Student: The target is signal peptidase II from Cyanophyceae, possibly just one domain of it: MSFFSSEKLDKIISDRRLKLEKERQLILKKTQKWLDKYASDYGIKKAYIFGSVTYPNKFHQDSDVDLAVEEINPEKHFLAISLLSTYLEREVDIIKLNQCHFANRICEKGILWMKTP

The starting antibody Fv reads: VH: DVQLQESGPSLVKPSQTLSLTCSVTGDSKTNFVLSWIRKFPGNRLEYMGFVYPDDGTTYNPSLKSRISITRDTSKNQYYLDLNSVTTEDTATYYCANFDHIYWGQGTLVTVSA VL: DIVLTQSPATLSVTPGNSVSLSCRASQSIGNLVHWYQQKSHESPRLLIKYASESDSGIPSRFSGSGSGTDFTLSINSVETEDFGMYFCQQAKKHIFTFGGGTKLEIK

Computed backbone of the complex, before any changes:
Amino acid sequence: MSFFSSEKLDKIISDRRLKLEKERQLILKKTQKWLDKYASDYGIKKAYIFGSVTYPNKFHQDSDVDLAVEEINPEKHFLAISLLSTYLEREVDIIKLNQCHFANRICEKGILWMKTP
Amino acid sequence: DVQLQESGPSLVKPSQTLSLTCSVTGDSKTNFVLSWIRKFPGNRLEYMGFVYPDDGTTYNPSLKSRISITRDTSKNQYYLDLNSVTTEDTATYYCANFDHIYWGQGTLVTVSA
Amino acid sequence: DIVLTQSPATLSVTPGNSVSLSCRASQSIGNLVHWYQQKSHESPRLLIKYASESDSGIPSRFSGSGSGTDFTLSINSVETEDFGMYFCQQAKKHIFTFGGGTKLEIK
């Protein structure tokens, strides 16, 4: 026999939402840390983080992380994807803005990262 | 060019800690991402984990409670510690750089009573 | 985890003939697959990166193709030095995984 009350069920749901939101914020910070530390090795000077990681309560356990970049060294593009994926422990994609049909929306809605001079 | 070489014991008893060293020589960057990979009897390969230039690590979830990967930049050495080994940890252990151009020669570690 | 299924498990070939080795991914990995050769008592050797790009110094008889979930390593005119294990590895999603390998042996 289960002793669930509506208060216990509400708490379980709330705790799960809080845990996922904390994870979203952590992953967003790790993505920015990766860019701060490594972006210049790949020729990235300006990037936008976009997708569910940028919206409160939209991020799930298995959500990917997406970057849009103005430039990236083409010889290192796929290496950057692989490295960032292991660093964030999740699927990652890195796209070029000039090859993207929705670049304007990314620039409008995404979280900007720029290399500090 | 960069050369990698694993060193450590070839025989470890169950419940002990397996400790290996990867020595890096040649013209390598201090921002080297290094991985440990093992090959079991029967030819199954498994990534164990990575250590990044900022000393951050990413571990295989199946090993996360037992594994530690560290480095000493002054000696240009990388270390693998695997705690509480069993006979199922018998494997050839390799170090390799992230993009896998450079591999060590591998070292067979047997876990046996 | 992304599972890579390699087939066949063993491939016997007469030198001079050509072969193809298959690697199938459990989900799309774009072109983020690498192929390795491992001969007996040696470390793995990167042959093909990103599905189709030969690594430096790899003989031209080795080539790779495919995208998404289905990938192929081709060896044109197999030589006796080519026998050993061949592994595919995905580099799209943490944790990176290897296929179970194909053993290439001389008929």
């Amino acid at each position: 026999m289960s002793f669930f009350s509506s208060e216990k069920l509400d708490k379980i749901i709330s705790d799960r939402r809080l845990k996922l939101e904390k994870e979203r914020q952590l992953i967003l910070k790790k993505t920015q840390k990766w860019l701060d530390k490594y972006a210049s090795d790949y020729g990235i000077k300006k990037a936008y983080i976009f997708g569910s990681v940028t919206y409160p309560n939209k991020f799930h356990q298995d959500s990917d992380v997406d970057l849009a970049v103005e430039e990236i060294n083409p010889e290192k593009h796929f290496l950057a994807i692989s490295l960032l994926s292991t660093y964030l422990e999740r699927e990652v994609d890195i796209i070029k803005l000039n090859q993207c049909h929705f670049a304007n929306r990314i620039c409008e809605k995404g979280i900007l990262w720029m290399k500090t001079p | 060019d960069v050369q990698l070489q694993e060193s450590g014991p070839s025989l470890v008893k169950p419940s002990q800690t397996l400790s290996l060293t990867c020595s890096v020589t040649g013209d390598s960057k201090t921002n080297f991402v290094l991985s440990w990979i093992r090959k079991f009897p029967g030819n199954r390969l498994e990534y164990m984990g990575f250590v990044y230039p900022d000393d951050g690590t990413t571990y295989n979830p199946s090993l996360k409670s037992r594994i530690s990967i560290t480095r000493d930049t002054s000696k240009n050495q990388y270390y693998l510690d695997l705690n509480s080994v069993t006979t199922e940890d018998t494997a050839t252990y390799y170090c390799a750089n992230f993009d896998h151009i450079y591999w060590g020669q591998g070292t067979l570690v047997t876990v046996s009573a | 985890d992304i599972v890579l299924t390699q087939s066949p498990a063993t491939l016997s070939v007469t030198p001079g003939n050509s072969v193809s080795l298959s690697c199938r991914a459990s989900q799309s990995i774009g072109n983020l697959v690498h192929w390795y050769q491992q001969k007996s008592h040696e470390s793995p050797r990167l042959l093909i990166k990103y599905a189709s790009e030969s690594d430096s110094g790899i003989p031209s008889r080795f080539s790779g193709s495919g995208s998404g979930t289905d990938f192929t390593l081709s060896i044109n005119s197999v030589e006796t030095e080519d026998f050993g294990m061949y592994f595919c590895q995905q580099a799209k999603k943490h944790i990176f995984t290897f296929g179970g390998g194909t053993k290439l042996e001389i008929k």

How does it sit?

Tutor: Binder residues carry H: or L: for the heavy or light chain, target residues have no prefix, and numbering is sequential along each chain. The Fv lies across a target helix running through F78, L79, S82, L83, T86 and Y87. CDR-H2 reaches over to K33 and Y38, while CDR-L3 follows the stretch from S85 to V92. These structures and all the binding effects are computed, so however plausible, they remain unmeasured predictions.

Student: The first candidate is H:T58V. This CDR-H2 threonine hydrogen-bonds to the T86 backbone and rests against E89. Does the variant retain less affinity than the starting design?

Tutor: Yes, far less is predicted, and no reliable pose emerges. Valine has nearly threonine's shape but lacks its hydroxyl, so the lost hydrogen bond is the likely cause.

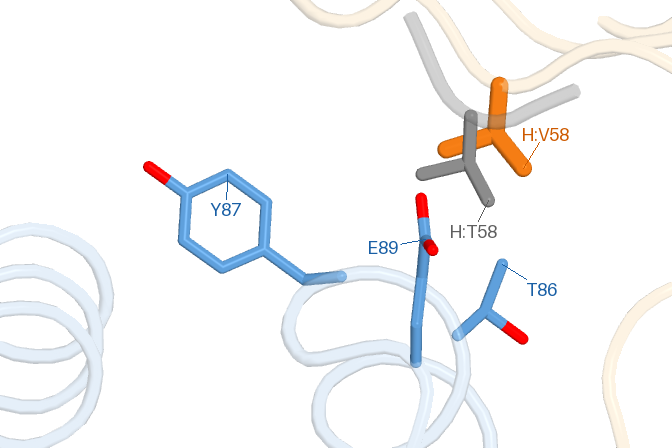
H:T58V beside T86, Y87 and E89, with the old side chain gray, the new one orange and target residues blue. Each close-up shows one of several predicted models, with close polar atoms joined by dashes; only those that persist from model to model count as bonds in the text.

Student: In L:Y50N/L:K92E, the tyrosine lies against F78 and bonds to the L79 backbone. The lysine touches E91 and makes hydrogen bonds involving the backbone at S85 and V92. Stronger binder, weaker binder or no change?

Tutor: A much weaker binder in the prediction, with no settled placement. Asparagine gives up the aromatic ring, and glutamate brings a negative charge near E91. Either could be responsible.

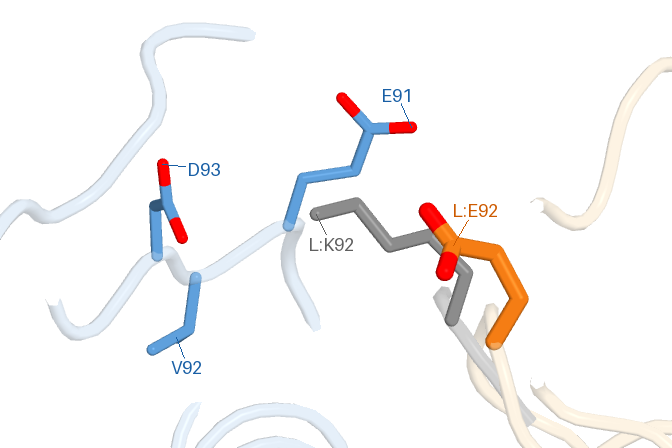
L:K92E with E91, V92 and D93.

Student: H:T58L/L:Y50F replaces the threonine bonded to T86 and the tyrosine at F78 and L79. Would it bind better or worse?

Tutor: Far worse, the model suggests, and its pose is uncertain. Both positions lose a hydroxyl. Losing the threonine's may be enough, so this says little about L:Y50F alone.

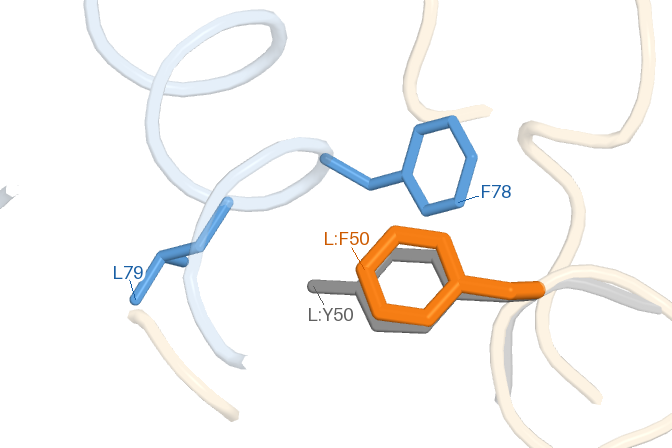
L:Y50F, laid onto the earlier design's pose, with F78 and L79.

Student: H:D99A shortens a CDR-H3 aspartate that leans on L79. Does that give the target a stronger partner?

Tutor: No, a much weaker one is expected, with no dependable pose. Contact with a leucine hardly explains a need for aspartate; perhaps it helps shape the loop.

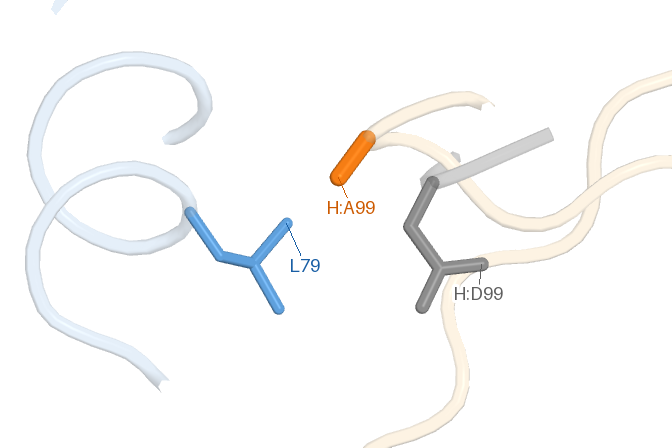
H:D99A next to L79.

Student: Would H:V33L, at the CDR-H1 valine touching L83, strengthen the grip?

Tutor: No, the modelled grip weakens sharply and the Fv cannot be placed with confidence. Leucine is also hydrophobic, but it is longer and branches farther out, so it may not fit the space.

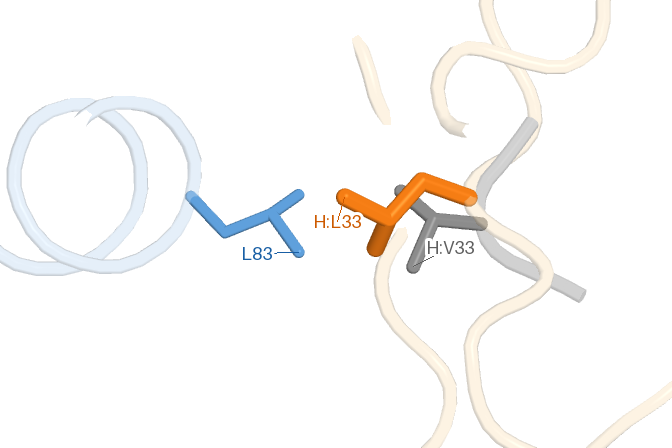
H:V33L next to L83.

Student: H:Y52D/L:K92L replaces the tyrosine against L83 and Y87, and the lysine by S85, E91 and V92. True or false: this costs some binding.

Tutor: True, a large loss is predicted, and the pose is unresolved. Aspartate puts charge where a ring met hydrophobic side chains, while leucine removes a positive charge near E91. Their effects cannot be separated.

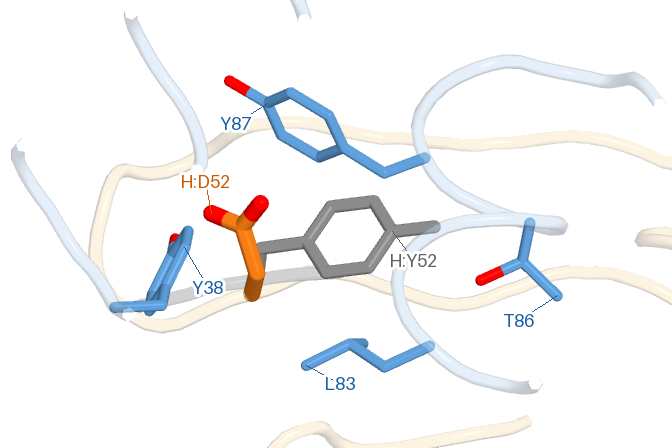
H:Y52D, laid onto the earlier design's pose, with Y38, L83, T86 and Y87.

Student: L:I29V trims a CDR-L1 residue with no steady target contact. Does it retain less affinity than the running best, still the starting design?

Tutor: No, it is predicted to hold more, and becomes the running best. Valine makes no steady contact either, so the interface offers no explanation. The loop may simply settle differently.

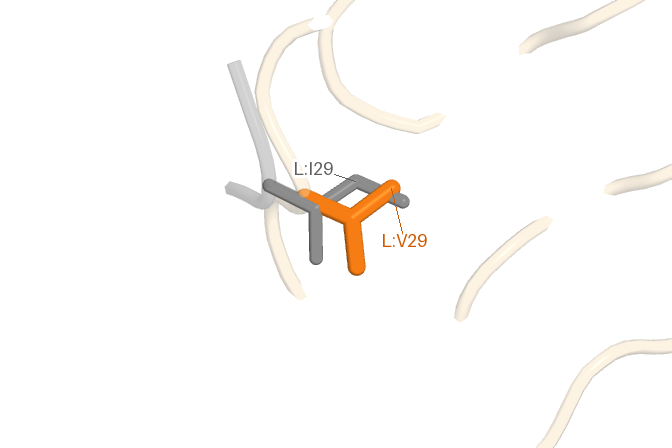
L:I29V, with no target residue close enough to draw.

Student: L:N31V changes an asparagine resting on F78. Which bin: stronger, weaker or unchanged?

Tutor: Stronger, by the computation, so it is carried forward. Valine still meets F78, and a nonpolar side chain probably suits that ring better than an amide does.

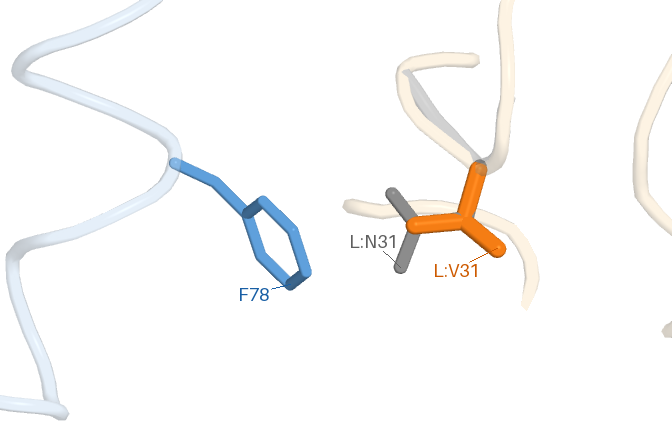
L:N31V beside F78.

Student: The neighbouring leucine also touches F78. Would binding be better or worse after L:L32D?

Tutor: Much worse, apparently, with no trustworthy pose predicted. Burying a carboxylate against this hydrophobic patch would probably cost it its water and offer little in return.

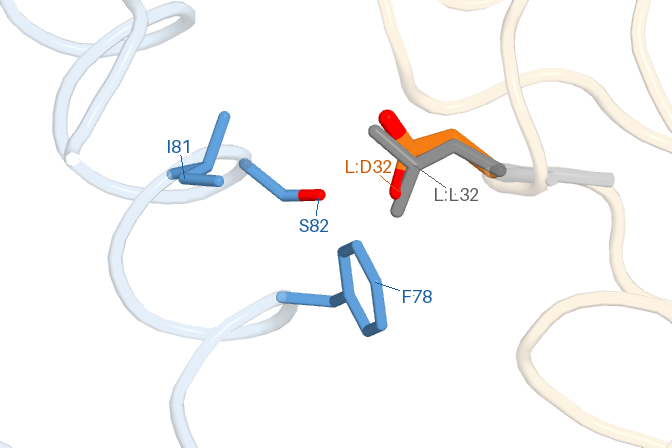
L:L32D with F78, I81 and S82.

Student: H:G56L/L:G30K replaces glycines in CDR-H2 and CDR-L1, neither in steady contact with the target. Is this a stronger partner than the running best?

Tutor: Yes, a stronger one in the model, and both mutations stay. H:L56 lies against the target's K30 and Y87, while L:K30 forms a salt bridge with D93. H:D54 picks up contact with Y87 but loses a backbone hydrogen bond to Y38; L:L32 reaches I81, and L:Y50 settles against L79. Extending the edges of the interface probably helps, though neither mutation can take the credit alone.

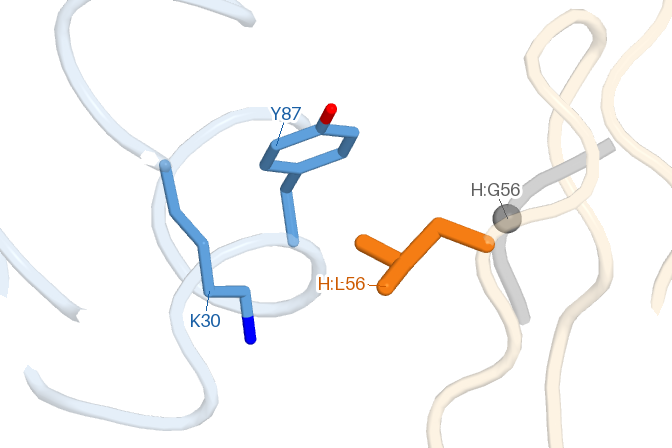
H:G56L with the target's K30 and Y87.

Student: H:T58 still bonds to the T86 backbone and now touches Y87 as well as E89. Would H:T58F strengthen the grip?

Tutor: No, the predicted grip is far weaker, without a convincing pose. Valine, leucine and phenylalanine differ in size, yet all lack the hydroxyl, which points to that hydrogen bond.

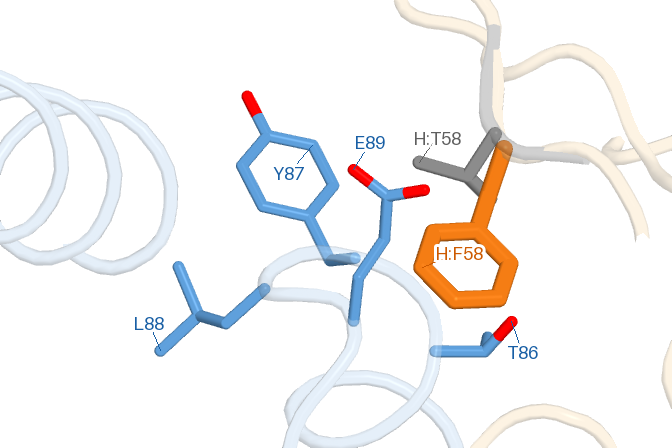
H:T58F, laid onto the earlier design's pose, with T86, Y87, L88 and E89.

Student: In H:Y59F/H:F98L, the tyrosine only grazes E89, while the phenylalanine covers L79, S82, L83 and T86. True or false: the pair costs binding.

Tutor: False; it gains predicted binding and is the new running best. H:F59 still just brushes E89, and H:L98 keeps only L83. H:V33 regains contact with L83. H:Y52 trades packing on L83 for Y38, and its backbone partner shifts from T86 to L83, while L:Y50 loses its packing against L79. The smaller leucine may let its neighbours seat better, but H:Y59F could also contribute.

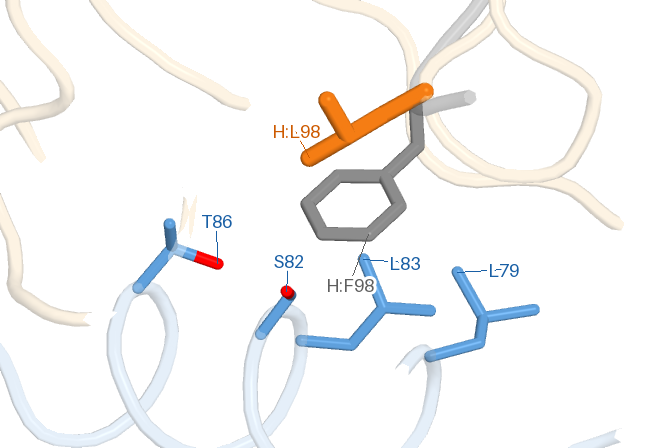
H:F98L with L79, S82, L83 and T86.

Student: Next is H:Y52F/L:L32M. The tyrosine nestles among Y38, T86 and Y87, hydrogen-bonding to T86 and the backbones of L83 and Y87. The leucine touches F78 and I81. Does this retain less affinity?

Tutor: No, about the same is expected, and the running best stands. H:F52 lies against L83, T86 and Y87, and L:M32 keeps F78 and I81. The tyrosine's hydrogen bonds go, but H:T58 and L:H94 each gain one to T86. Preserving the ring and the hydrophobic contact may be enough.

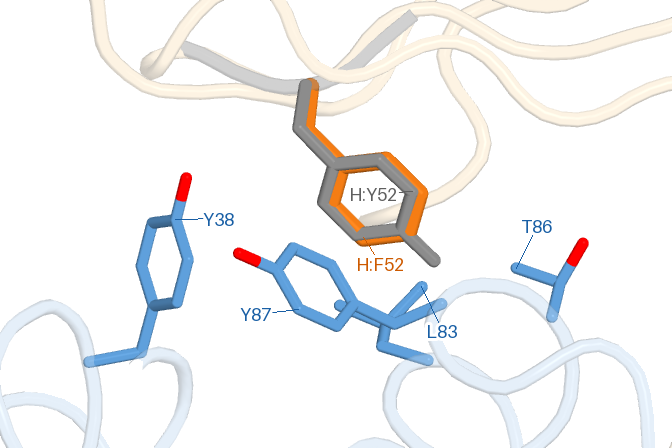
H:Y52F with Y38, L83, T86 and Y87.

Student: H:F50S replaces a CDR-H2 ring pressed against T86. Stronger, weaker or no change?

Tutor: Far weaker as modelled, with the placement left in doubt. Serine probably leaves a gap where the ring covered T86.

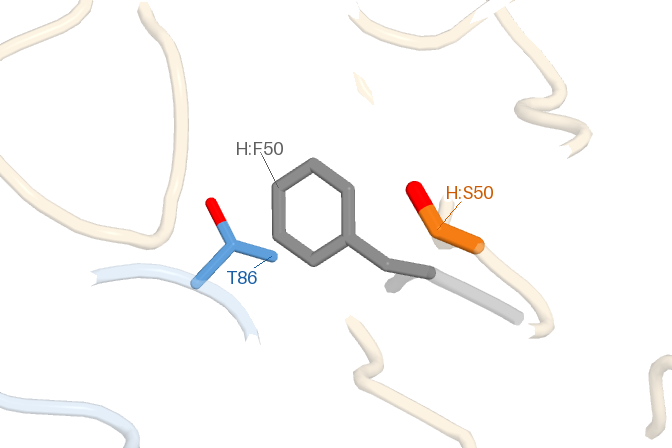
H:F50S beside T86.

Student: And L:S28D, where the serine scarcely reaches E91: better or worse?

Tutor: Neither; predicted binding is similar, so it is not kept. Aspartate hardly touches E91 either. The salt bridge between L:K30 and D93 disappears, which suggests that bridge is not essential.

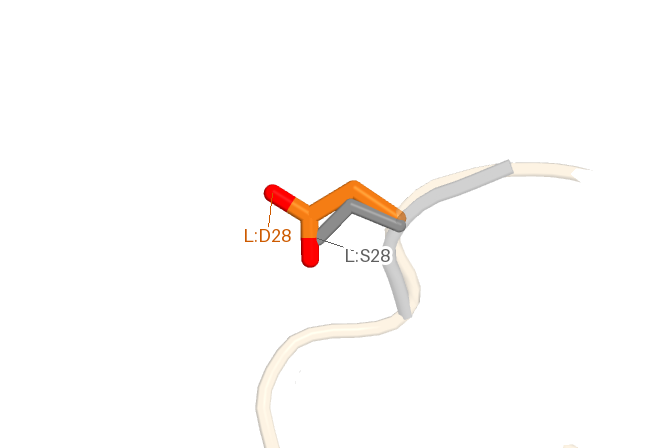
L:S28D, with no target residue close enough to draw.

Student: H:Y52Q changes the tyrosine lodged among Y38, L83, T86 and Y87. Does the target get a stronger partner?

Tutor: No, a far weaker one is computed, with no clear pose. Glutamine can hydrogen-bond but has no ring. Since the phenylalanine candidate holds up and the aspartate one does not, the ring seems to matter most.

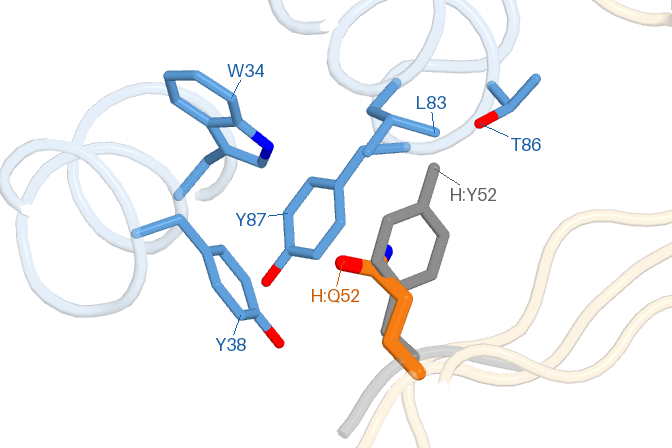
H:Y52Q, laid onto the earlier design's pose, with W34, Y38, L83, T86 and Y87.

Student: In H:I101T/L:K93L, the isoleucine has no steady target contact and the lysine rests on E91. Would this strengthen the grip?

Tutor: No, it greatly weakens the predicted grip. H:T101 stays clear of the target, and L:L93 touches R90 and E91. H:Y52 gains packing on L83 but loses Y38 and its hydrogen bonds to L83 and T86, while L:H94 gains one to T86. Removing positive charge near E91 could hurt, as could disturbing CDR-H3; the pair leaves that open.

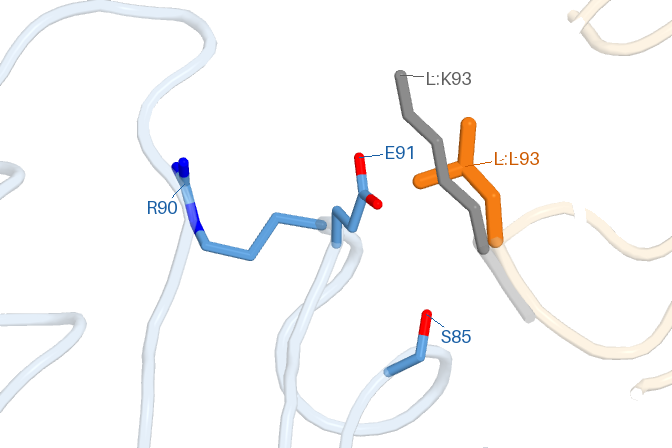
L:K93L with S85, R90 and E91.

Student: Which design is best overall?

Tutor: The one carrying H:G56L/H:Y59F/H:F98L and L:I29V/L:G30K/L:N31V. It is predicted to bind far better than the start, with a confidently modelled interface.

Its sequence is: VH: DVQLQESGPSLVKPSQTLSLTCSVTGDSKTNFVLSWIRKFPGNRLEYMGFVYPDDLTTFNPSLKSRISITRDTSKNQYYLDLNSVTTEDTATYYCANLDHIYWGQGTLVTVSA VL: DIVLTQSPATLSVTPGNSVSLSCRASQSVKVLVHWYQQKSHESPRLLIKYASESDSGIPSRFSGSGSGTDFTLSINSVETEDFGMYFCQQAKKHIFTFGGGTKLEIK

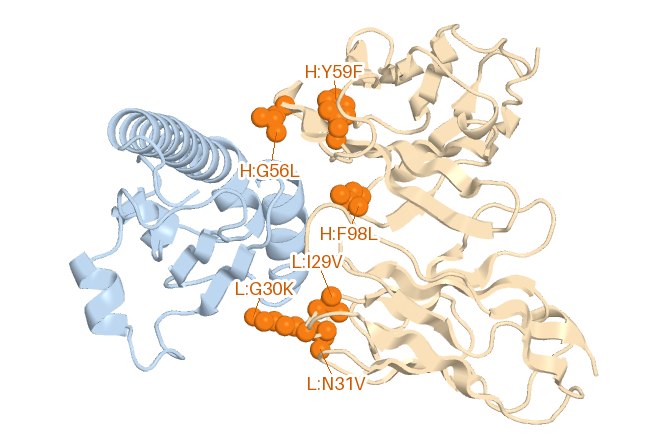
The whole final complex, with the target pale blue, the binder pale orange and side chains that differ from the start as orange spheres.

Student: So what does this target want from a binder?

Tutor: The predictions favor a closely fitted cover over its helix, held by hydrogen bonds to the backbone. Around T86 and Y87, that means threonine at H:58 and aromatic rings at H:50 and H:52, with H:D54 pairing with K33 nearby. At L83 they favor valine at H:33 and accommodate leucine at H:98. F78 suits nonpolar partners, valine at L:31 and leucine or methionine at L:32, alongside L:Y50.

Near the acidic E91 they favor keeping the lysines at L:92 and L:93, though neither is changed alone. Leucine at H:56 and lysine at L:30 help as a pair at the edges. H:D99 and valine at L:29 are also preferred, for reasons the contacts leave unclear.

They disfavor removing the hydroxyl at H:58, swapping the rings at H:50 or H:52 for smaller polar groups, lengthening H:33 to leucine, and putting a carboxylate against F78 at L:32.